Side-chain swaps in an antibody Fv modelled against an EAL domain-containing protein

A loop lysine, flanked by a leucine and a glutamate, marked the site studied on the target, an EAL domain-containing protein from Planctomycetota. The sequence used may represent a single domain.

Target: MDTKVVLDELMELLEKNGVKIRKDSLGGGGSGLCKLKEGYFFFWDIDSNSYENALNCARAVKEIVDIETIYLRPEVREFIENH

Starting Fv: VH: EVQLVESGGGLVQPGGSLRLSCAASGFTFSDYNMNWVRQAPGKGLEWVGEIFNKEDGGTTHYAESVKGRFTISRDDSKNSLYLQMNSLKTEDTAVYYCAREPDLTLSPKEIAKVEYPWGQGTTVTVSS VL: DIVMTQTPLSLSVTPGQPASISCKSSQSLLIHPGINLLNWVLQKPGQSPQRLIYEASNRYSGVPDRFSGSGSGTDFTLKISRVEAEDVGVYYCMQTLENTTFGQGTKLEIK

The predicted pose of the binder on its target:
Amino acid sequence: MDTKVVLDELMELLEKNGVKIRKDSLGGGGSGLCKLKEGYFFFWDIDSNSYENALNCARAVKEIVDIETIYLRPEVREFIENH
Amino acid sequence: EVQLVESGGGLVQPGGSLRLSCAASGFTFSDYNMNWVRQAPGKGLEWVGEIFNKEDGGTTHYAESVKGRFTISRDDSKNSLYLQMNSLKTEDTAVYYCAREPDLTLSPKEIAKVEYPWGQGTTVTVSS
Amino acid sequence: DIVMTQTPLSLSVTPGQPASISCKSSQSLLIHPGINLLNWVLQKPGQSPQRLIYEASNRYSGVPDRFSGSGSGTDFTLKISRVEAEDVGVYYCMQTLENTTFGQGTKLEIK
Repeated sequence: MDTKVVLDELMELLEKNGVKIRKDSLGGGGSGLCKLKEGYFFFWDIDSNSYENALNCARAVKEIVDIETIYLRPEVREFIENH
Repeated sequence: EVQLVESGGGLVQPGGSLRLSCAASGFTFSDYNMNWVRQAPGKGLEWVGEIFNKEDGGTTHYAESVKGRFTISRDDSKNSLYLQMNSLKTEDTAVYYCAREPDLTLSPKEIAKVEYPWGQGTTVTVSS
Repeated sequence: DIVMTQTPLSLSVTPGQPASISCKSSQSLLIHPGINLLNWVLQKPGQSPQRLIYEASNRYSGVPDRFSGSGSGTDFTLKISRVEAEDVGVYYCMQTLENTTFGQGTKLEIK
């Protein structure tokens, strides 16, 4: 499993569902979903490794997207469901 | 250089109407939410309303004091923001400013390096 | 609406001395660790407002480093380490988490 590839696919899925991606230096462990008046943002923490960012991105996808209604590559679906 | 220039203010009787304009330059106008803020003589700043950019739905939001009487619109092709004011009251007497929302970011490099002033304002006087 | 409460409402300071302005919000402005949607604005006499601080603690370009913002959640502070004559005016805190609201303003004067 290539975590960076999984992260990229998860972020694309969030963007397709109206979530804005913000890349920033948050000191490690700062990635996550945020709801604002304009809608949802996902913060991608450049100080975190790709696994930690992917984990938090998968949690954001579960909150935003009904994954039961869409096709996902098996590797990506497994990542979301195991975290 | 970011510039915001308000126009269209004037003297109007209670119950009347005015349309304010704000001409924007120096940034990609269509990417930003835009705001109207007013200041009555001798008083503090009061938010009037906001219009979201097209990507965020282009929706409008108003202070309770003006809801139903004021309408915000924008024309991205002309880099222009508008405020249609109807059923004006003496309490609407103020200097009206247009303002761009700040960027959402932790990095100073993603925010314009120059101070973003509000416009100079346009004065609306509602008096019989 | 989120209520913004500033104290003091008026402040008279000898040049060269520090000044401190408090702003409290009726609900948290923290949207993400380290990110508070709290801004400080200065209106000098006879001028339109100008931006000083975004996200509670970050100075806009051109703002002197004697201005500093701090705080998180519901409690915020603007400090001026050494007040100069050009600092006179009215200082407003404002939140942009939802429909924008301003504090009442703090008038800074030189005595």

All structures were modelled, and every verdict on binding was predicted from them, not measured. Binder residues are labelled heavy or light and numbered sequentially along each chain.

In the starting model, that lysine, target K37, formed a salt bridge with heavy E50. Its neighbour, target E38, was hydrogen-bonded to heavy N33 and lay near the like-charged heavy E101. Heavy L106 rested on target L26, light I31 on target L36 and light H32 on target G30. Each mutant was made from, and compared with, the current lead, initially the starting Fv.

(1) Heavy F52K replaced a CDR-H2 phenylalanine that lay against target K37 and E38. On this prediction, the swap would make binding much weaker. No reliable pose emerged. The lysine removed a flat packing surface and may also have been repelled by target K37.

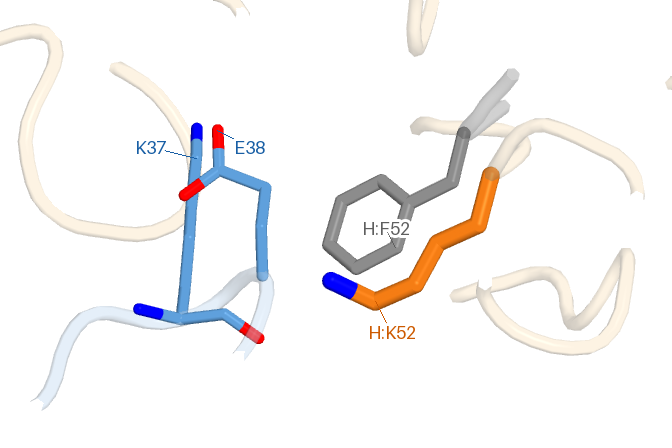
Heavy F52K overlaid on the earlier pose, with the old side chain gray, the new one orange and target K37 and E38 blue. Throughout, dashed lines are the polar contacts of just the one model drawn; a bond that most other predictions lack is treated as absent in the text.

(2) Heavy F52S exchanged the same ring over target K37 and E38 for a small polar side chain. The predicted effect on binding was strongly negative, and the Fv could not be placed with confidence. Because serine is uncharged, loss of the ring seemed a better explanation than repulsion alone.

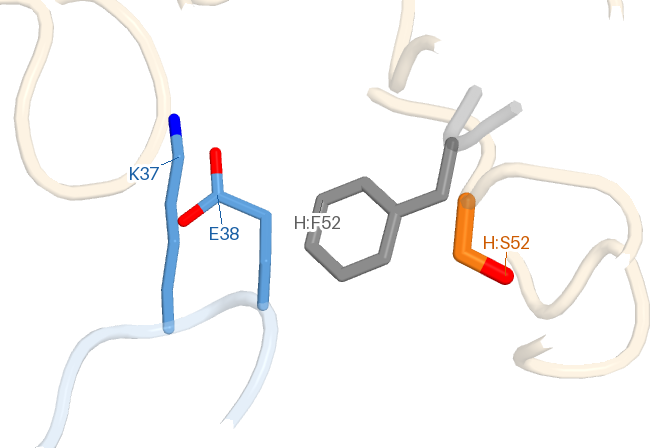
Heavy F52S overlaid on the earlier pose, with target K37 and E38.

(3) Heavy D56Y/L104Y altered a CDR-H2 aspartate that paired with target K20 and touched target E38, and a CDR-H3 leucine that grazed target L36 and F43. Modelled binding stayed about level, and the current lead was kept. In a shifted pose, heavy Y56 lay against target K20 and E38, and heavy Y104 against target F41. Heavy E55 took over the salt bridge to target K20, while heavy N33 lost its hydrogen bond. Gains and losses apparently cancelled.

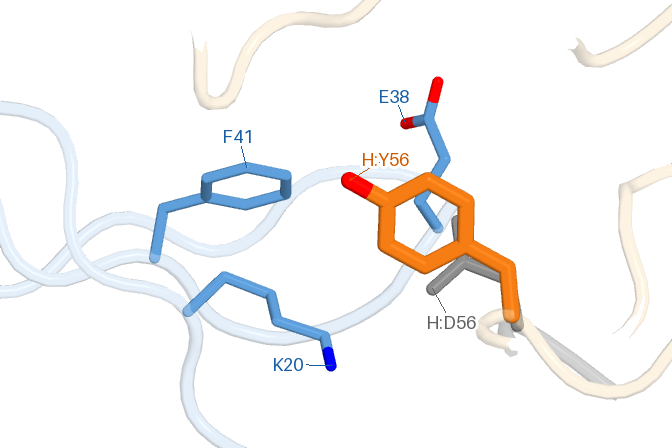
Heavy D56Y with target K20, E38 and F41.

(4) Heavy E50Y/F52K changed both the glutamate paired with target K37 and the ring covering target K37 and E38. The swaps were predicted to undermine the interaction severely. No dependable pose was found. Since heavy F52K alone had been very damaging, the part played by heavy E50Y could not be judged.

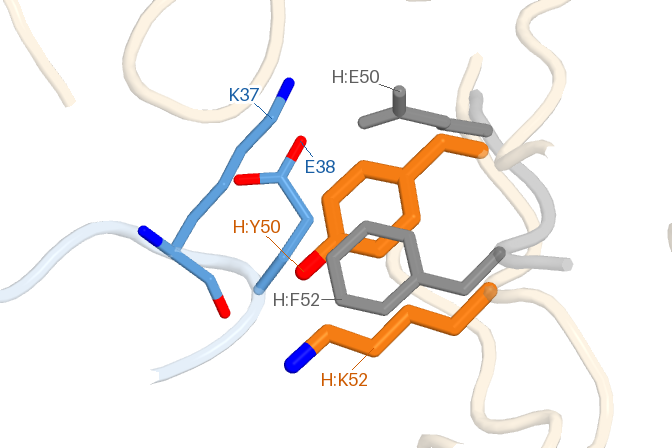
Heavy E50Y/F52K overlaid on the earlier pose, with target K37 and E38.

(5) Light E98D shortened a CDR-L3 glutamate in marginal contact with target K37. On this prediction, binding would be essentially no different, and the swap was not kept. The aspartate still only brushed that lysine, and elsewhere heavy P108 settled against target D24. Keeping the same charge at a peripheral position probably disturbed little.

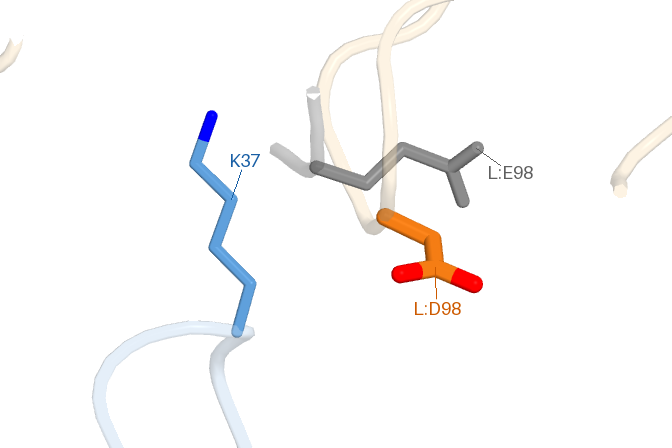
Light E98D with target K37.

(6) Light L37F enlarged a CDR-L1 leucine that just reached target L36. The computed effect on binding was negative. The pose was too uncertain to assign new contacts, although a rigid ring may have fitted poorly in the space that held the leucine.

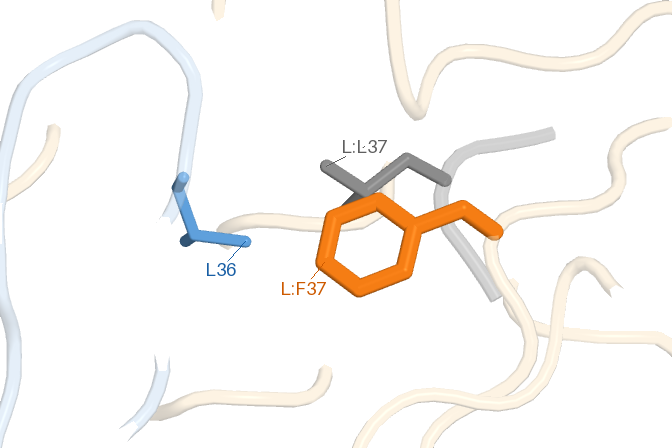
Light L37F with target L36.

(7) Heavy F52P put proline in place of the phenylalanine resting on target K37 and E38. Predicted binding dropped sharply, with no trustworthy pose. Proline may have strained CDR-H2, but the similar results with lysine and serine pointed to the missing aromatic side chain as the common cause.

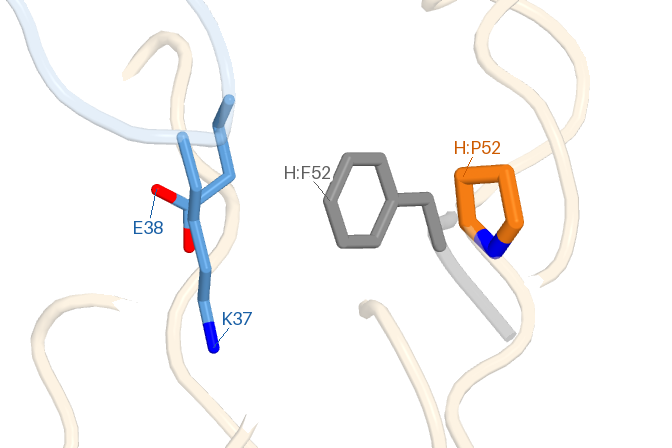
Heavy F52P overlaid on the earlier pose, with target K37 and E38.

(8) Light L30Q introduced a polar amide at a CDR-L1 position with no lasting target contact. Owing to this swap, the modelled interaction was greatly reinforced, and the mutant became the current lead. The glutamine made no lasting contact either, but the pose shifted. Heavy L104 gained a backbone hydrogen bond to target R22, and heavy T105 settled on target K20 and F41. The like-charge approach of heavy E101 to target E38 disappeared, as did the heavy N33 hydrogen bond and the packing of light H32 on target G30. The benefit was presumably indirect, and the contacts did not show how the swap moved the Fv.

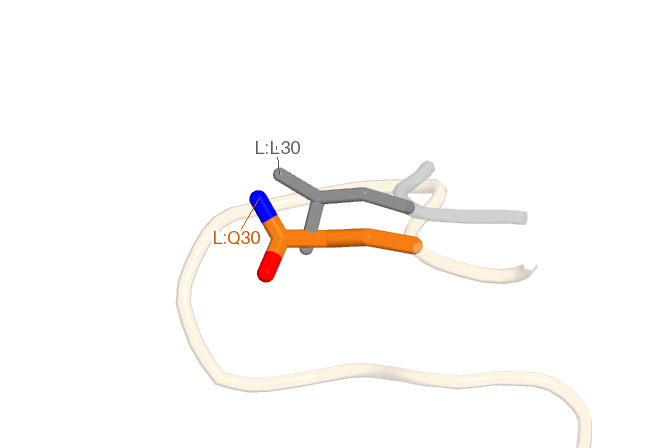
Light L30Q, with no target residue near enough to be drawn.

(9) Heavy P108T/A112G changed two CDR-H3 residues, a proline that skimmed target R22 and D24 and an alanine with no consistent contact. On this prediction, the pair would make binding stronger, and both swaps joined the current lead. Heavy T108 hydrogen-bonded to target R22 and D24 and added a backbone hydrogen bond to the latter, while heavy G112 stayed out of steady contact. Heavy S107 came to rest on target D24, and target K37 gained a salt bridge with heavy E101 but lost a backbone hydrogen bond with light E98. Replacing proline frees a backbone NH, which plausibly helped, although neither swap was tested alone.

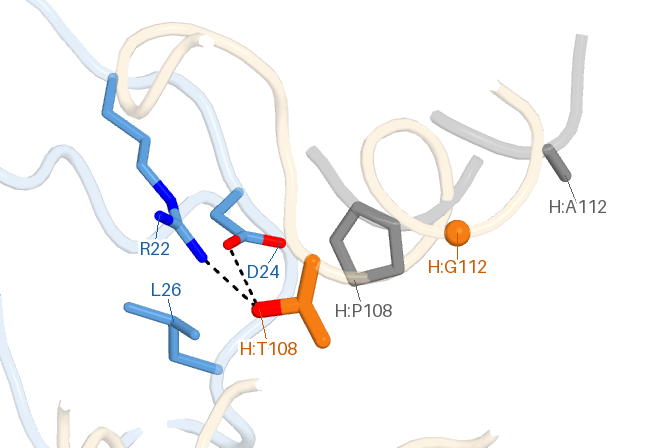
Heavy P108T/A112G with target R22, D24 and L26.

(10) Light T100P replaced a CDR-L3 threonine that only brushed target K37. The predicted effect on binding was about neutral, and the current lead stood. The proline made the same faint contact, and light E98 regained its backbone hydrogen bond to that lysine without evident benefit.

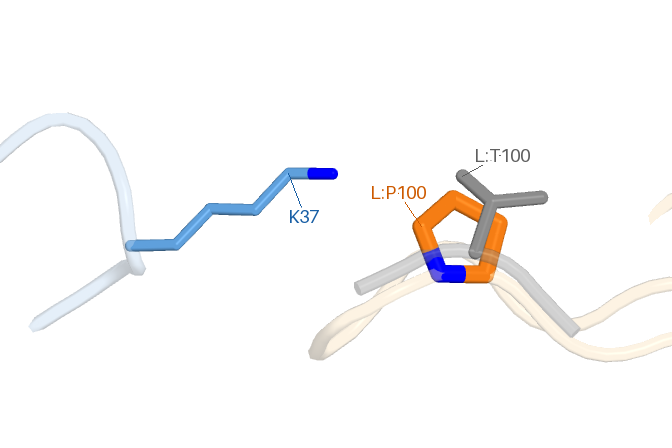
Light T100P with target K37.

(11) Heavy T108R/light E55W replaced the threonine bonded to target R22 and D24 and a CDR-L2 glutamate salt-bridged to target R22. Given these swaps, computed binding fell steeply. Heavy R108 kept only the backbone hydrogen bond to target D24, light W55 scarcely reached either target residue, and heavy S107 lost its packing. Removing a negative partner of target R22 while adding a positive charge nearby was a likely cause, but the cost could not be divided between the swaps.

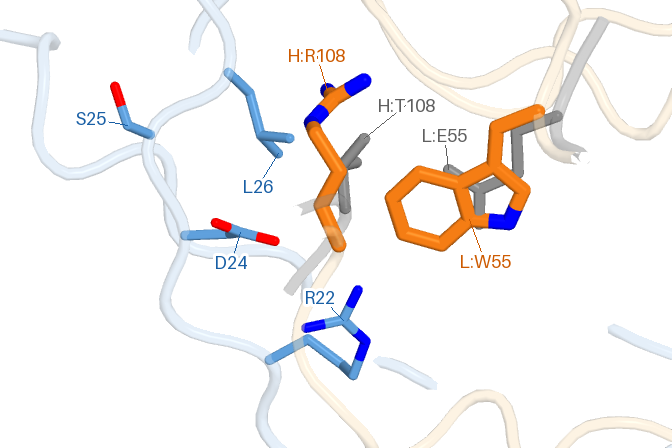
Heavy T108R/light E55W with target R22, D24, S25 and L26.

(12) Light E98Q removed the charge from the glutamate that grazed target K37. The predicted interaction was largely undisturbed, and the swap was not carried forward. The glutamine touched the lysine just as lightly. Together with light E98D, this suggested that neither length nor charge mattered much here.

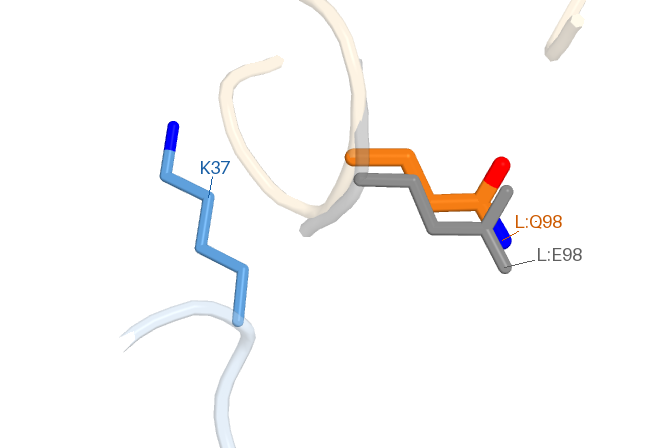
Light E98Q with target K37.

(13) Heavy Y32S/N33H altered a CDR-H1 tyrosine with no persistent contact and an asparagine that by then only skimmed target E38. On this prediction, binding would be much the same, so the current lead was retained. Heavy S32 remained unengaged, heavy H33 leaned on target E38, and heavy E55 formed a salt bridge with target K20. Why the added contacts brought no gain was unclear.

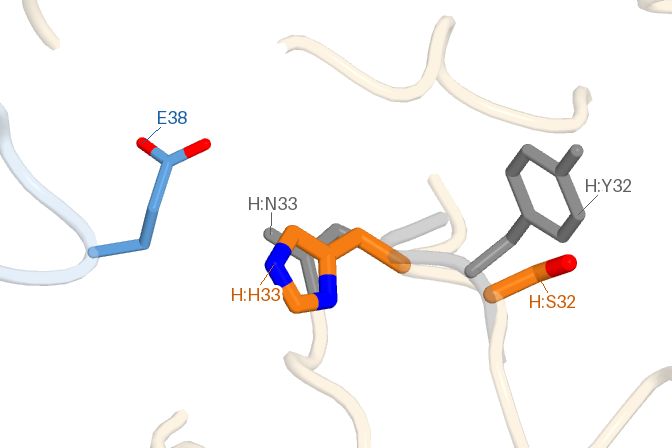
Heavy Y32S/N33H with target E38.

(14) Heavy T108G removed the side chain that hydrogen-bonded to target R22 and D24. The modelled effect on binding was roughly neutral, and threonine stayed in the current lead. Glycine preserved only the backbone hydrogen bond to target D24. The side-chain bonds therefore seemed dispensable, implying that any benefit at this position came mainly through the backbone.

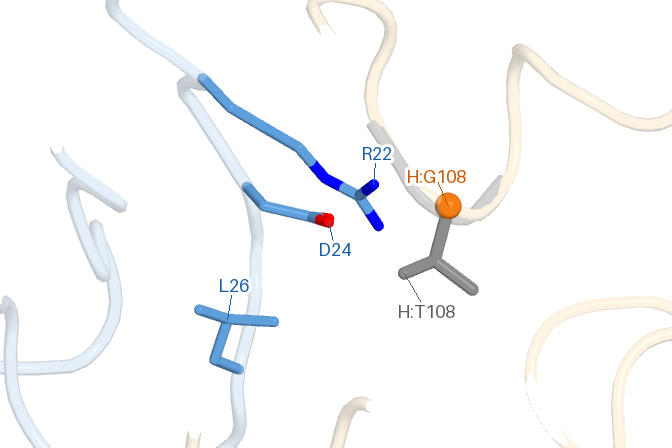
Heavy T108G with target R22, D24 and L26.

(15) Heavy S107T/light I35T changed a CDR-H3 serine resting on target D24 and a CDR-L1 isoleucine seated against target L26 and F43. Predicted binding dropped markedly. Light T35 lost steady contact, and in a shifted pose heavy T107 lay on target F43. Heavy L104 lost its hold on target R22 and F41, and heavy T105 left target K20. Heavy N33 bonded to target E38 and heavy E55 paired with target R22, but heavy D56 came near the like charge of target E38. A smaller, more polar residue probably suited the hydrophobic patch poorly, although either swap could have moved the Fv.

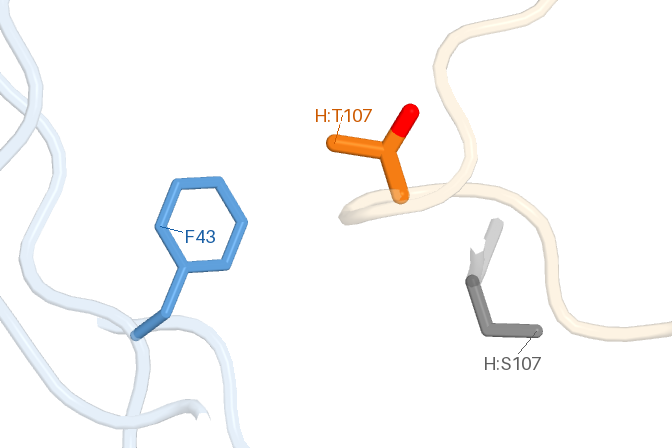
Heavy S107T with target F43, the old binder overlaid on the new pose.

(16) Light N58Y/T100P replaced a CDR-L2 asparagine with no stable contact and the threonine that brushed target K37. The computed interaction was essentially undisturbed, and neither swap was kept. Light Y58 found no steady partner and light P100 only grazed the lysine, consistent with both positions being peripheral.

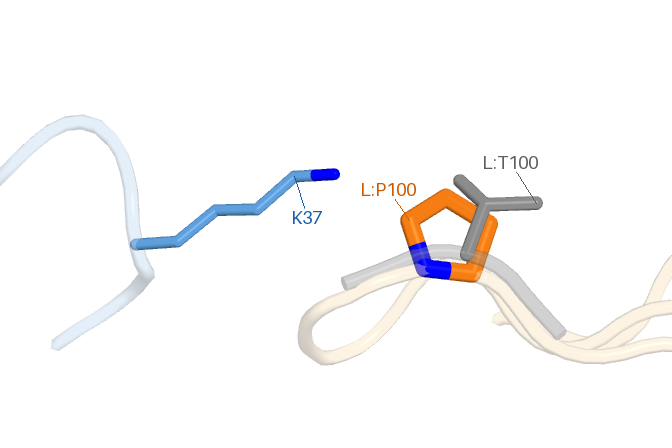
Light T100P with target K37.

The best design overall was mutant 9, carrying light L30Q and heavy P108T/A112G. It was predicted to bind far better than the starting Fv, and its interface was modelled with confidence.

Final Fv: VH: EVQLVESGGGLVQPGGSLRLSCAASGFTFSDYNMNWVRQAPGKGLEWVGEIFNKEDGGTTHYAESVKGRFTISRDDSKNSLYLQMNSLKTEDTAVYYCAREPDLTLSTKEIGKVEYPWGQGTTVTVSS VL: DIVMTQTPLSLSVTPGQPASISCKSSQSLQIHPGINLLNWVLQKPGQSPQRLIYEASNRYSGVPDRFSGSGSGTDFTLKISRVEAEDVGVYYCMQTLENTTFGQGTKLEIK

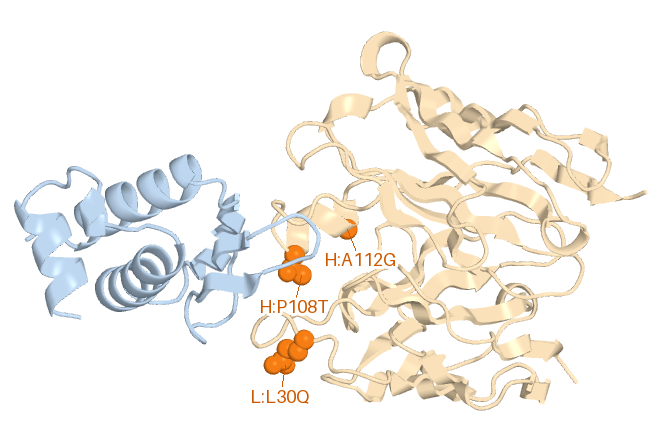
The final complex, with the target pale blue, the binder pale orange and side chains that differ from the start as orange spheres.

Around target K37 and E38, the predictions favoured an aromatic side chain at heavy position 52, where lysine, serine and proline were all costly. Acidic partners met the target's basic residues: heavy E50 and E101 at target K37, heavy D56 at target K20 and light E55 at target R22. None of these salt bridges was probed by a single swap.

Along the target strand bearing R22 and D24, the favoured design made backbone hydrogen bonds through heavy L104, L106 and T108, with threonine or glycine serving about equally at the last position. Heavy L104 and T105 covered target F41, while the nonpolar light I31 and I35 together covered target L26, L36 and F43. Glutamine was strongly preferred to leucine at light position 30, despite making no steady contact.

The predictions argued against removing the heavy F52 ring or placing phenylalanine at light position 37. On the evidence of paired swaps, they also disfavoured a more positive surface facing target R22 and reduced hydrophobic cover over target L26 and F43. The swaps tried at heavy positions 32 and 33 and light positions 58, 98 and 100 were tolerated but offered no predicted gain.